The nanobody covers a largely hydrophobic surface of a bacterial BrnT family toxin. A β-strand runs through the site, offering both side chains and backbone to the binder. The binder's CDR2 lies over a patch formed by a helix, neighbouring strands and the target's N-terminus, while CDR3 follows the strand and reaches a helix near the C-terminus.

Target sequence: MQFEWDDNKAKRNERKHRVSFSEAMTSFYDPRQVAFYDVDHSNDEDRDLLLGHSSQGRLLLVSYTLRGNTIRIISARRATRQEEKDYARGI

Starting nanobody: QWQLVESGGGLVQAGGSLRLSCTASGFTGSVYTWGWYRQTAGNEREWVAFINHLGFTFYADSVKGRFTISRDNAKNTVYLQMNSLKPEDTAVYYCAAKPFGSFSPSWGQGTPVTVSS

Folding the sequences together gives this model.
Amino acid sequence: MQFEWDDNKAKRNERKHRVSFSEAMTSFYDPRQVAFYDVDHSNDEDRDLLLGHSSQGRLLLVSYTLRGNTIRIISARRATRQEEKDYARGI
Amino acid sequence: QWQLVESGGGLVQAGGSLRLSCTASGFTGSVYTWGWYRQTAGNEREWVAFINHLGFTFYADSVKGRFTISRDNAKNTVYLQMNSLKPEDTAVYYCAAKPFGSFSPSWGQGTPVTVSS
Repeated sequence: MQFEWDDNKAKRNERKHRVSFSEAMTSFYDPRQVAFYDVDHSNDEDRDLLLGHSSQGRLLLVSYTLRGNTIRIISARRATRQEEKDYARGI
Repeated sequence: QWQLVESGGGLVQAGGSLRLSCTASGFTGSVYTWGWYRQTAGNEREWVAFINHLGFTFYADSVKGRFTISRDNAKNTVYLQMNSLKPEDTAVYYCAAKPFGSFSPSWGQGTPVTVSS
């Protein structure tokens, strides 16, 4: 499985949310991850959301799409307090 | 109502192999994560392996290199190939499935595995 992203979008996301896409990529390795459909399907690509701990220990919500064997990261932010509570109760 | 049905457990000698299966019967949604757990008498269930909808696999250290998890989405089925079995692998094995949007897994009934010396 390979990862890709737009470098300019990654820079904007890091300024806005203080989360790099390099860190967001590590959330895909959380065995306790939770995935959701992105209910806004206004474009031609399916988007999913992943809630998982990064290698830095922060719980992140990562927006992505799957293109063949490649994961394209679209955005990433820290989880809200509610998302943290929901994640902790899931196990 | 849908449910998880495990199969493939049994008695095997150390060094042998078993393949566990678990099928989501009556399920019409998508499972994002399948897992296998095991439980010995007097202990909490411990996780063994996970596979997510992207094909990422995760293993407990005690089983790495010996166990392989896989999934067949068309059949709504997860497998656990257990090789080089040891007596300490003796447990009841449970499959778990998390549908998209669910934080809590649904559990199977458990299938016993006994590994003799």

Residues are numbered sequentially along each chain, not by an antibody scheme. Every structure and every effect on binding described here comes from computation, with no experiment behind it.

In the starting model, CDR2 residues L54, F56 and F58 cover the patch around target F28 and Y29, with F50 against target P31 and N52 hydrogen-bonded to target Q33. In CDR3, G101 makes a backbone-to-backbone hydrogen bond with target A35, and F100 and F103 pack on either side. This design is the first baseline, and each round's substitutions are made on the best binder so far.

Round 1, L54I/F103P, is predicted to weaken binding. In the baseline, L54 rests on target F28, Y64, L66 and I71, and F103 sits among target V34, F36, L51, D86 and Y87. The variant cannot be placed reliably, so its contacts are unknown. Proline removes a broad ring and constrains CDR3, while isoleucine moves a branch closer to the CDR2 backbone; either could spoil the fit.

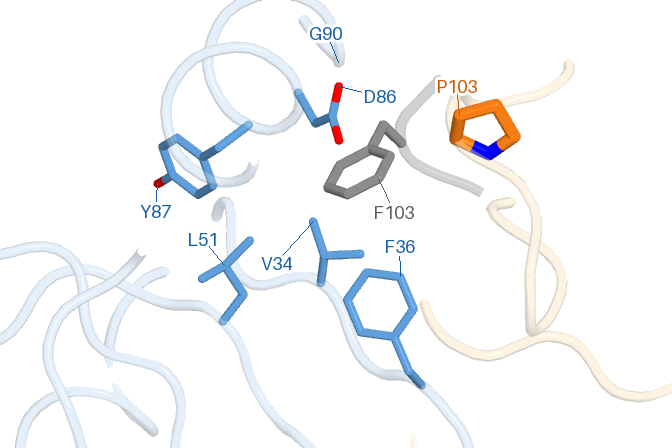
F103P laid onto the baseline pose near target V34, F36, L51 and Y87, with the old side chain gray, the new one orange and target residues blue. The close-ups each come from a single predicted structure, whose polar contacts are dashed; the description keeps to bonds found in a majority of the models.

Round 2, S30V/K98S, also ranks lower. S30 in CDR1 only grazes target Y37, and K98 in CDR3 lies at the margin of target R32 and Q33. These slight contacts do little to explain why the variant has no dependable bound model.

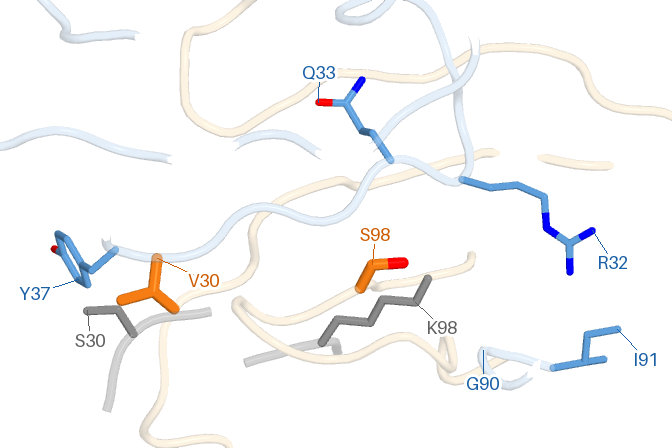
S30V and K98S with target R32, Q33, Y37, G90 and I91.

In round 3, F58A/F103R gives a predicted loss. Alanine removes the CDR2 ring that lies on target Y29, and arginine brings a charge to the mostly nonpolar site of binder F103. Target D86 is nearby, but the variant's placement is too uncertain to support a salt bridge. Lost packing at either position is a plausible cause.

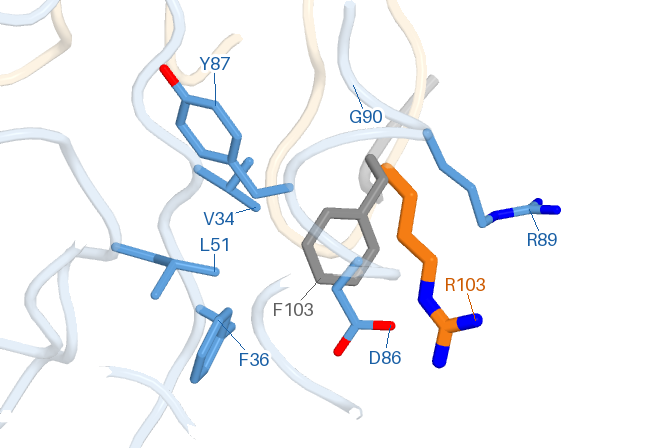
F103R among target V34, F36, L51, D86 and Y87.

S30N/G101F comes out behind in the prediction for round 4. Binder S30 is peripheral, near target Y37, whereas G101 brings the CDR3 backbone close enough to bond with target A35. No clear binding mode emerges. A phenyl side chain may be hard to accommodate at such a close approach, although its effect is not separated from that of S30N.

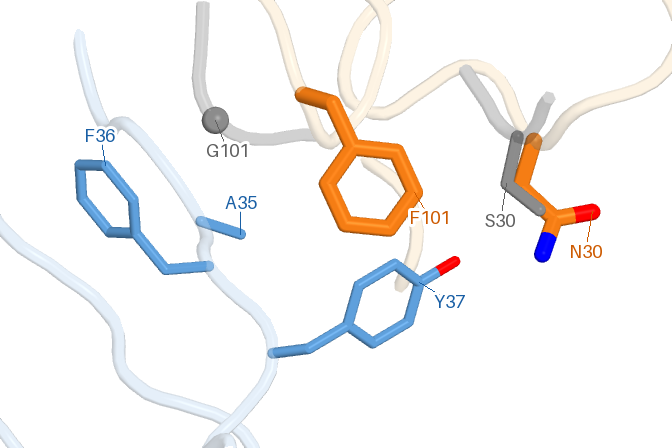
S30N and G101F laid onto the baseline pose beside target A35, F36 and Y37.

With H53F/K98I in round 5, predicted binding is reduced. H53 in CDR2 brushes target D48 and Y64, as K98 does target R32 and Q33. Both substitutions put hydrophobic groups beside polar neighbours and remove the ability to hydrogen-bond through the side chain. That may be the cost, but there is no trustworthy pose to confirm it.

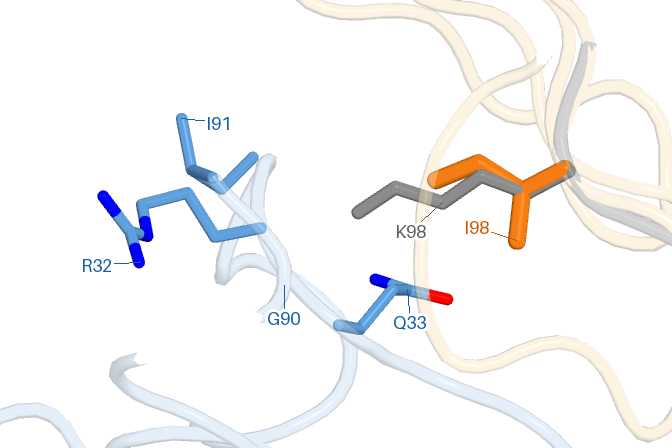
K98I superimposed on the baseline pose, with target R32, Q33, G90 and I91.

Round 6 combines F100P/F103R and ranks lower. In the baseline, F100 lies along target A35, F36 and Y37, and F103 also meets target F36. The variant lacks both rings and finds no well-defined position on the toxin. Reduced nonpolar coverage of the strand is a likely reason, and proline may also distort the loop next to binder G101.

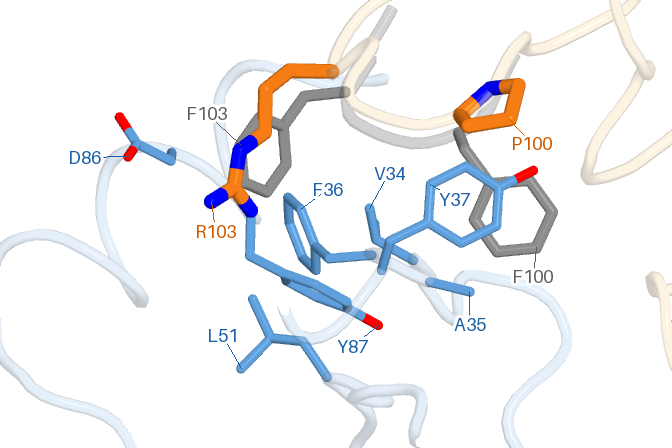
F100P and F103R laid onto the baseline pose, with target V34, A35, F36, Y37 and Y87.

Round 7, Y32H/F103L, is a predicted loss. Y32 in CDR1 leans on target A35, and histidine offers a smaller, more polar ring there. Leucine keeps position 103 hydrophobic but may be too small to span the site from target V34 to Y87. The modelled complex is uncertain, so both explanations remain inferences.

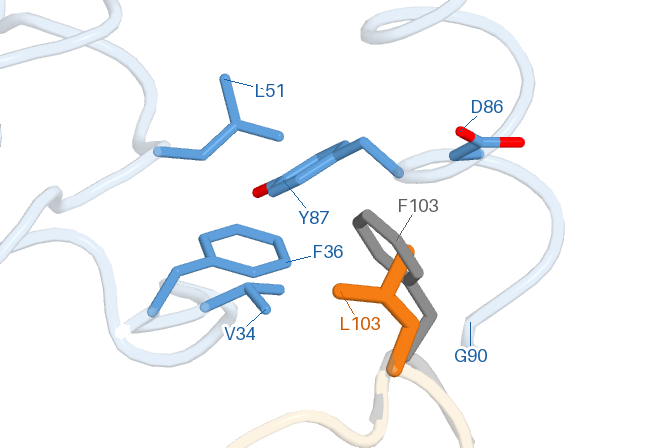
F103L overlaid on the baseline pose among target V34, F36, L51, D86 and Y87.

In round 8, F103T/S104K is predicted to weaken binding. Threonine is much shorter than the ring that reaches target F36, L51 and Y87. Binder S104 skims target R89 and G90, so a lysine there could also bring like charges together. With the variant's orientation unresolved, neither effect can be singled out.

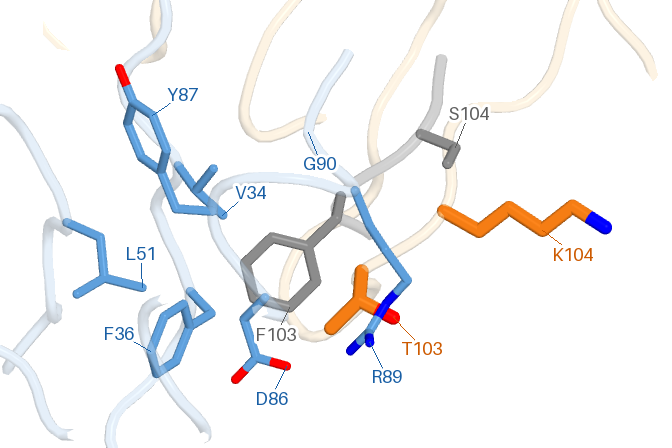
F103T and S104K with target F36, L51, D86, Y87, R89 and G90.

N52D/F56L, in round 9, comes out behind in the prediction. Within CDR2, N52 hydrogen-bonds to target Q33, and F56 covers target M1, F3, F28, Y29 and I71. Aspartate replaces an amide donor with a negative charge, and leucine changes the shape presented to the hydrophobic patch. Either might matter, but the new contacts cannot be read with confidence.

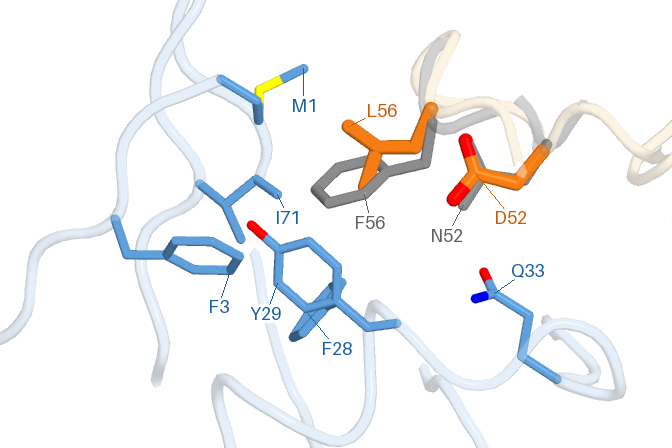
N52D and F56L laid onto the baseline pose, with target M1, F3, F28, Y29, Q33 and I71.

Predicted binding is reduced by K98N/S102F in round 10. Both CDR3 residues make only glancing contact in the baseline, K98 with target R32 and Q33, and S102 with target V34. The variant has no reliable placement, and the old contacts leave the loss unexplained.

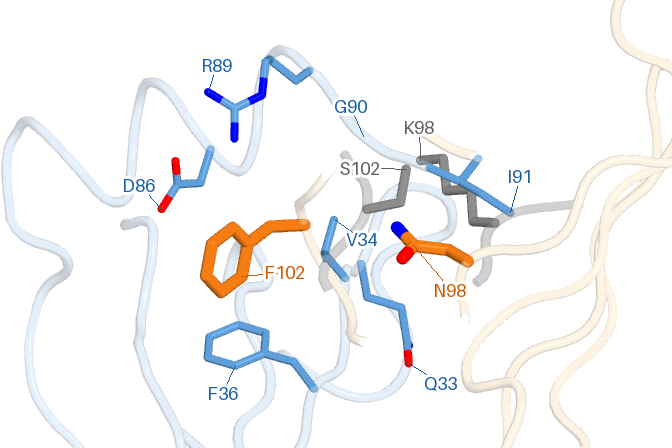
K98N and S102F with target Q33, V34, F36, D86 and I91.

Round 11, H53Y/F103E, ranks lower. Tyrosine enlarges a side chain at the edge of target D48 and Y64. Glutamate would place a negative charge among target V34, F36 and L51, close to the acidic D86. Burial of that charge and repulsion are reasonable suspects, though the prediction settles on no convincing complex.

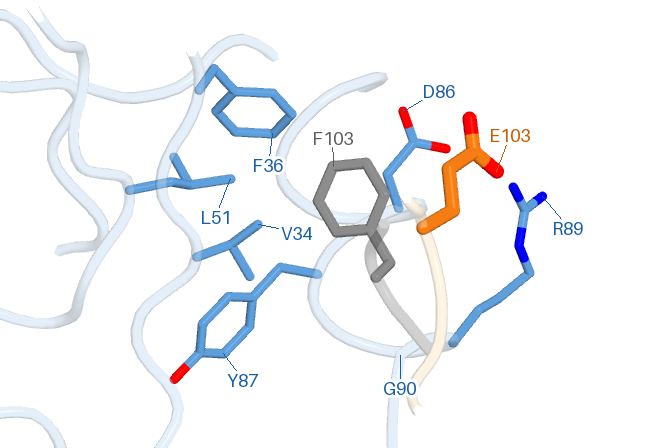
F103E superimposed on the baseline pose, with target V34, F36, L51, D86 and Y87.

Round 12, Y32F/F56I, is predicted to strengthen binding greatly. Where binder Y32 lay against target A35 alone, F32 lies along Q33, V34 and A35. Binder I56 keeps target M1, F28, Y29 and I71 but gives up F3. Removing the hydroxyl may let the CDR1 ring settle along the strand, and a compact, β-branched side chain may seat CDR2 better. The gain belongs to the pair, and both substitutions enter the baseline.

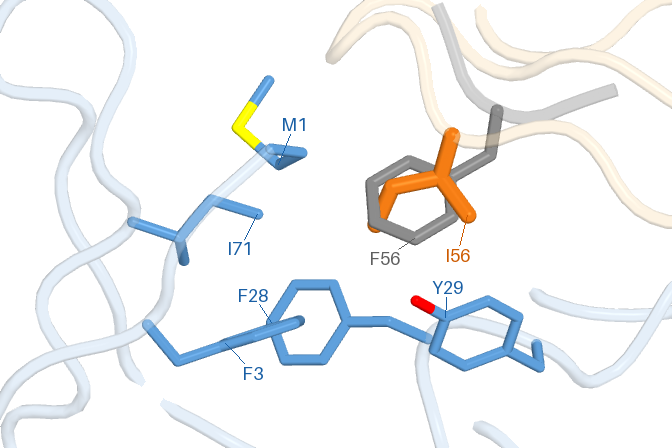
F56I with target M1, F3, F28, Y29 and I71.

Against this new baseline, F50V/F103L in round 13 brings a large predicted loss. F50 in CDR2 now spreads over target Y29, D30 and P31, while F103 holds its usual site between the strand and the C-terminal helix. Both replacements are hydrophobic but smaller, and the variant cannot be positioned with any certainty. As in round 7, hydrophobicity alone seems insufficient to replace a ring.

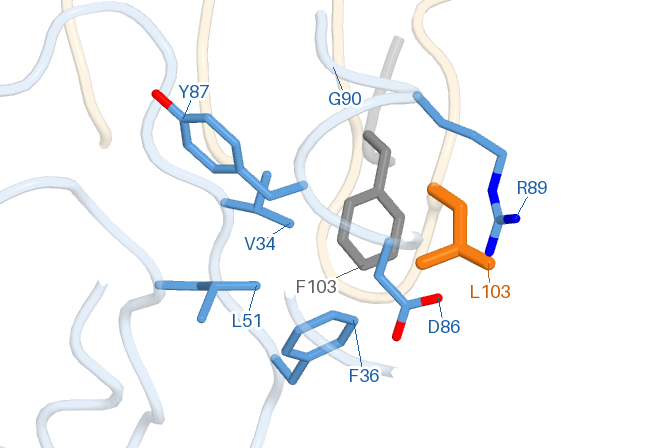
F103L among target V34, F36, L51, D86 and Y87.

Round 14, T57V/G101F, ranks far lower. T57 in CDR2 scarcely reaches target Y29, and valine is close to it in shape, whereas G101 supplies the backbone bond to target A35. As in round 4, a variant carrying F101 has no credible pose. The recurrence suggests crowding at the strand, although neither round tests G101F alone.

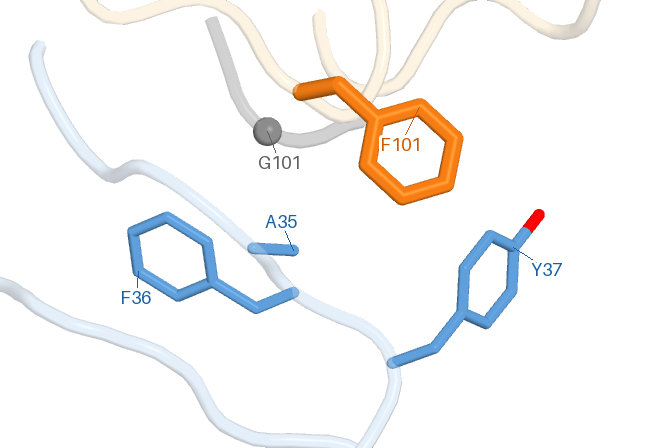
G101F laid onto the baseline pose beside target A35, F36 and Y37.

In round 15, F32Y/I56L reduces predicted binding. The restored Y32 still lies along target Q33, V34 and A35 and adds a hydrogen bond to Q33, so the hydroxyl does not in itself prevent that packing. However, binder K98 loses the bond it makes in the baseline to the backbone of target Q33. L56 retains target M1, F28 and Y29 but misses I71. The added bond apparently fails to offset these changes, and F32 and I56 stay.

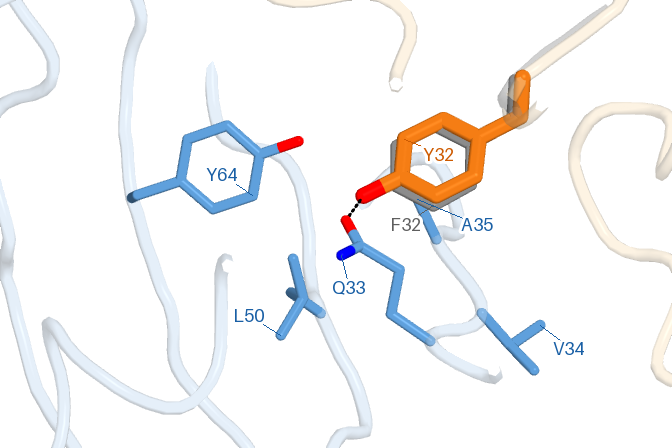
F32Y with target Q33, V34, A35, L50 and Y64.

F58N/P105S comes out far ahead in the prediction for round 16. In CDR2, the ring contact with target Y29 gives way to a hydrogen bond from N58 to that residue's backbone. In CDR3, P105 has no consistent partner, whereas S105 bonds to the backbone of target I91, the C-terminal residue. Small polar side chains appear to suit the accessible backbone at both edges of the site, and removing proline may also relax the loop. Their shares of the gain are unknown, and both are carried forward.

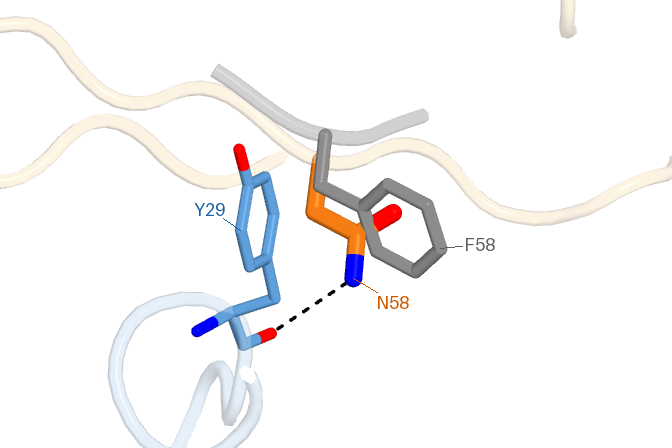
F58N beside target Y29.

With F50M/L54F in round 17, predicted binding is essentially unchanged. M50 touches target Y29 and P31, where F50 in the current baseline touches P31 and Q33. F54 keeps the leucine's partners, target F28, Y64, L66 and I71, and adds M1. Elsewhere, binder F32 gains target L50, N52 bonds to the backbone of target F28, and I56 trades target I71 for F3. Hydrogen bonds are lost from binder H53 to target Y64 and from K98 to the backbone of target Q33. The changes seem to cancel, and the baseline keeps F50 and L54.

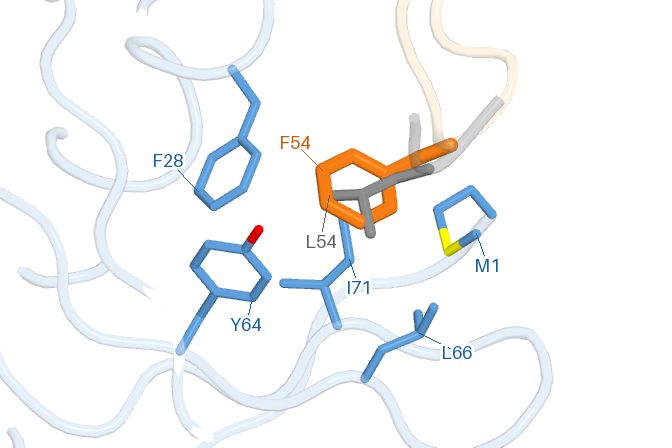
L54F with target M1, F28, Y64, L66 and I71.

Round 18, H53Y/G101P, is predicted to weaken binding. H53 hydrogen-bonds to target Y64, but Y53 finds no lasting contact. P101 rests against target F36 in place of glycine's backbone bond to A35, consistent with proline having no amide hydrogen to donate. Binder F103 also loses target L51 and Y87, which suggests a shift in CDR3. New packing of binder T33 on target Q33 and of I56 on target F3 apparently does not compensate, and neither substitution is kept.

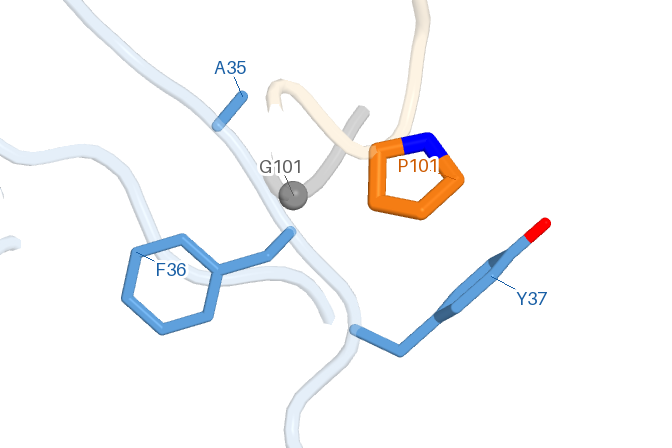
G101P beside target A35, F36 and Y37.

The highest-ranked design is the one from round 16, carrying Y32F/F56I/F58N/P105S. It ranks far above the start, and its interface is modelled with confidence.

Final nanobody: QWQLVESGGGLVQAGGSLRLSCTASGFTGSVFTWGWYRQTAGNEREWVAFINHLGITNYADSVKGRFTISRDNAKNTVYLQMNSLKPEDTAVYYCAAKPFGSFSSSWGQGTPVTVSS

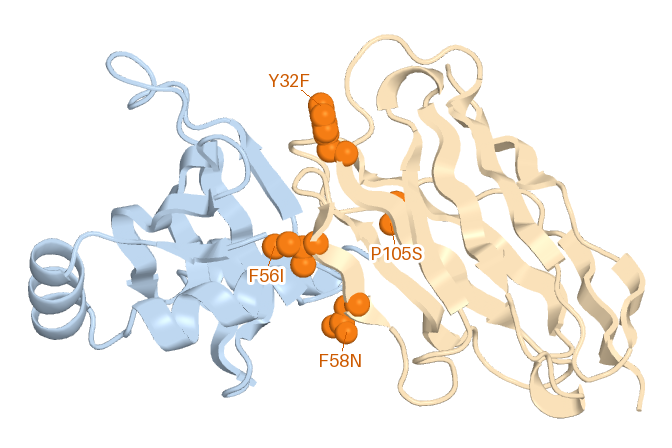
The whole final complex, with the target pale blue, the binder pale orange and the side chains of Y32F/F56I/F58N/P105S as orange spheres.

The predictions favor a binder that holds the target's strand by both backbone and side chains. In CDR3, that means glycine at 101 bonded to target A35, a phenylalanine at 100 along target A35 to Y37, and another at 103 among target V34, F36, L51 and Y87. The patch around target F28 and I71 calls for hydrophobic residues at binder 54 and 56, with isoleucine at 56 and phenylalanine at 32 the best pairing tried. Framework W47 and CDR2 F50 cover target P31, and methionine at 50 with phenylalanine at 54 is tolerated without predicted benefit.

Around this core, the models favor polar side chains with specific partners: binder N52 with target Q33, H53 with target Y64, and N58, K98 and S105 with the target backbone at Y29, R32/Q33 and I91 respectively. They argue against smaller or charged residues at 103, phenylalanine or proline at 101, and replacement of H53 by a larger ring. Leucine at 56 and replacements of K98 likewise appear only in lower-ranked variants. Because every round changes two positions, these preferences rest on combinations, and the most consistent is to keep the aromatic ring at 103 and the glycine at 101.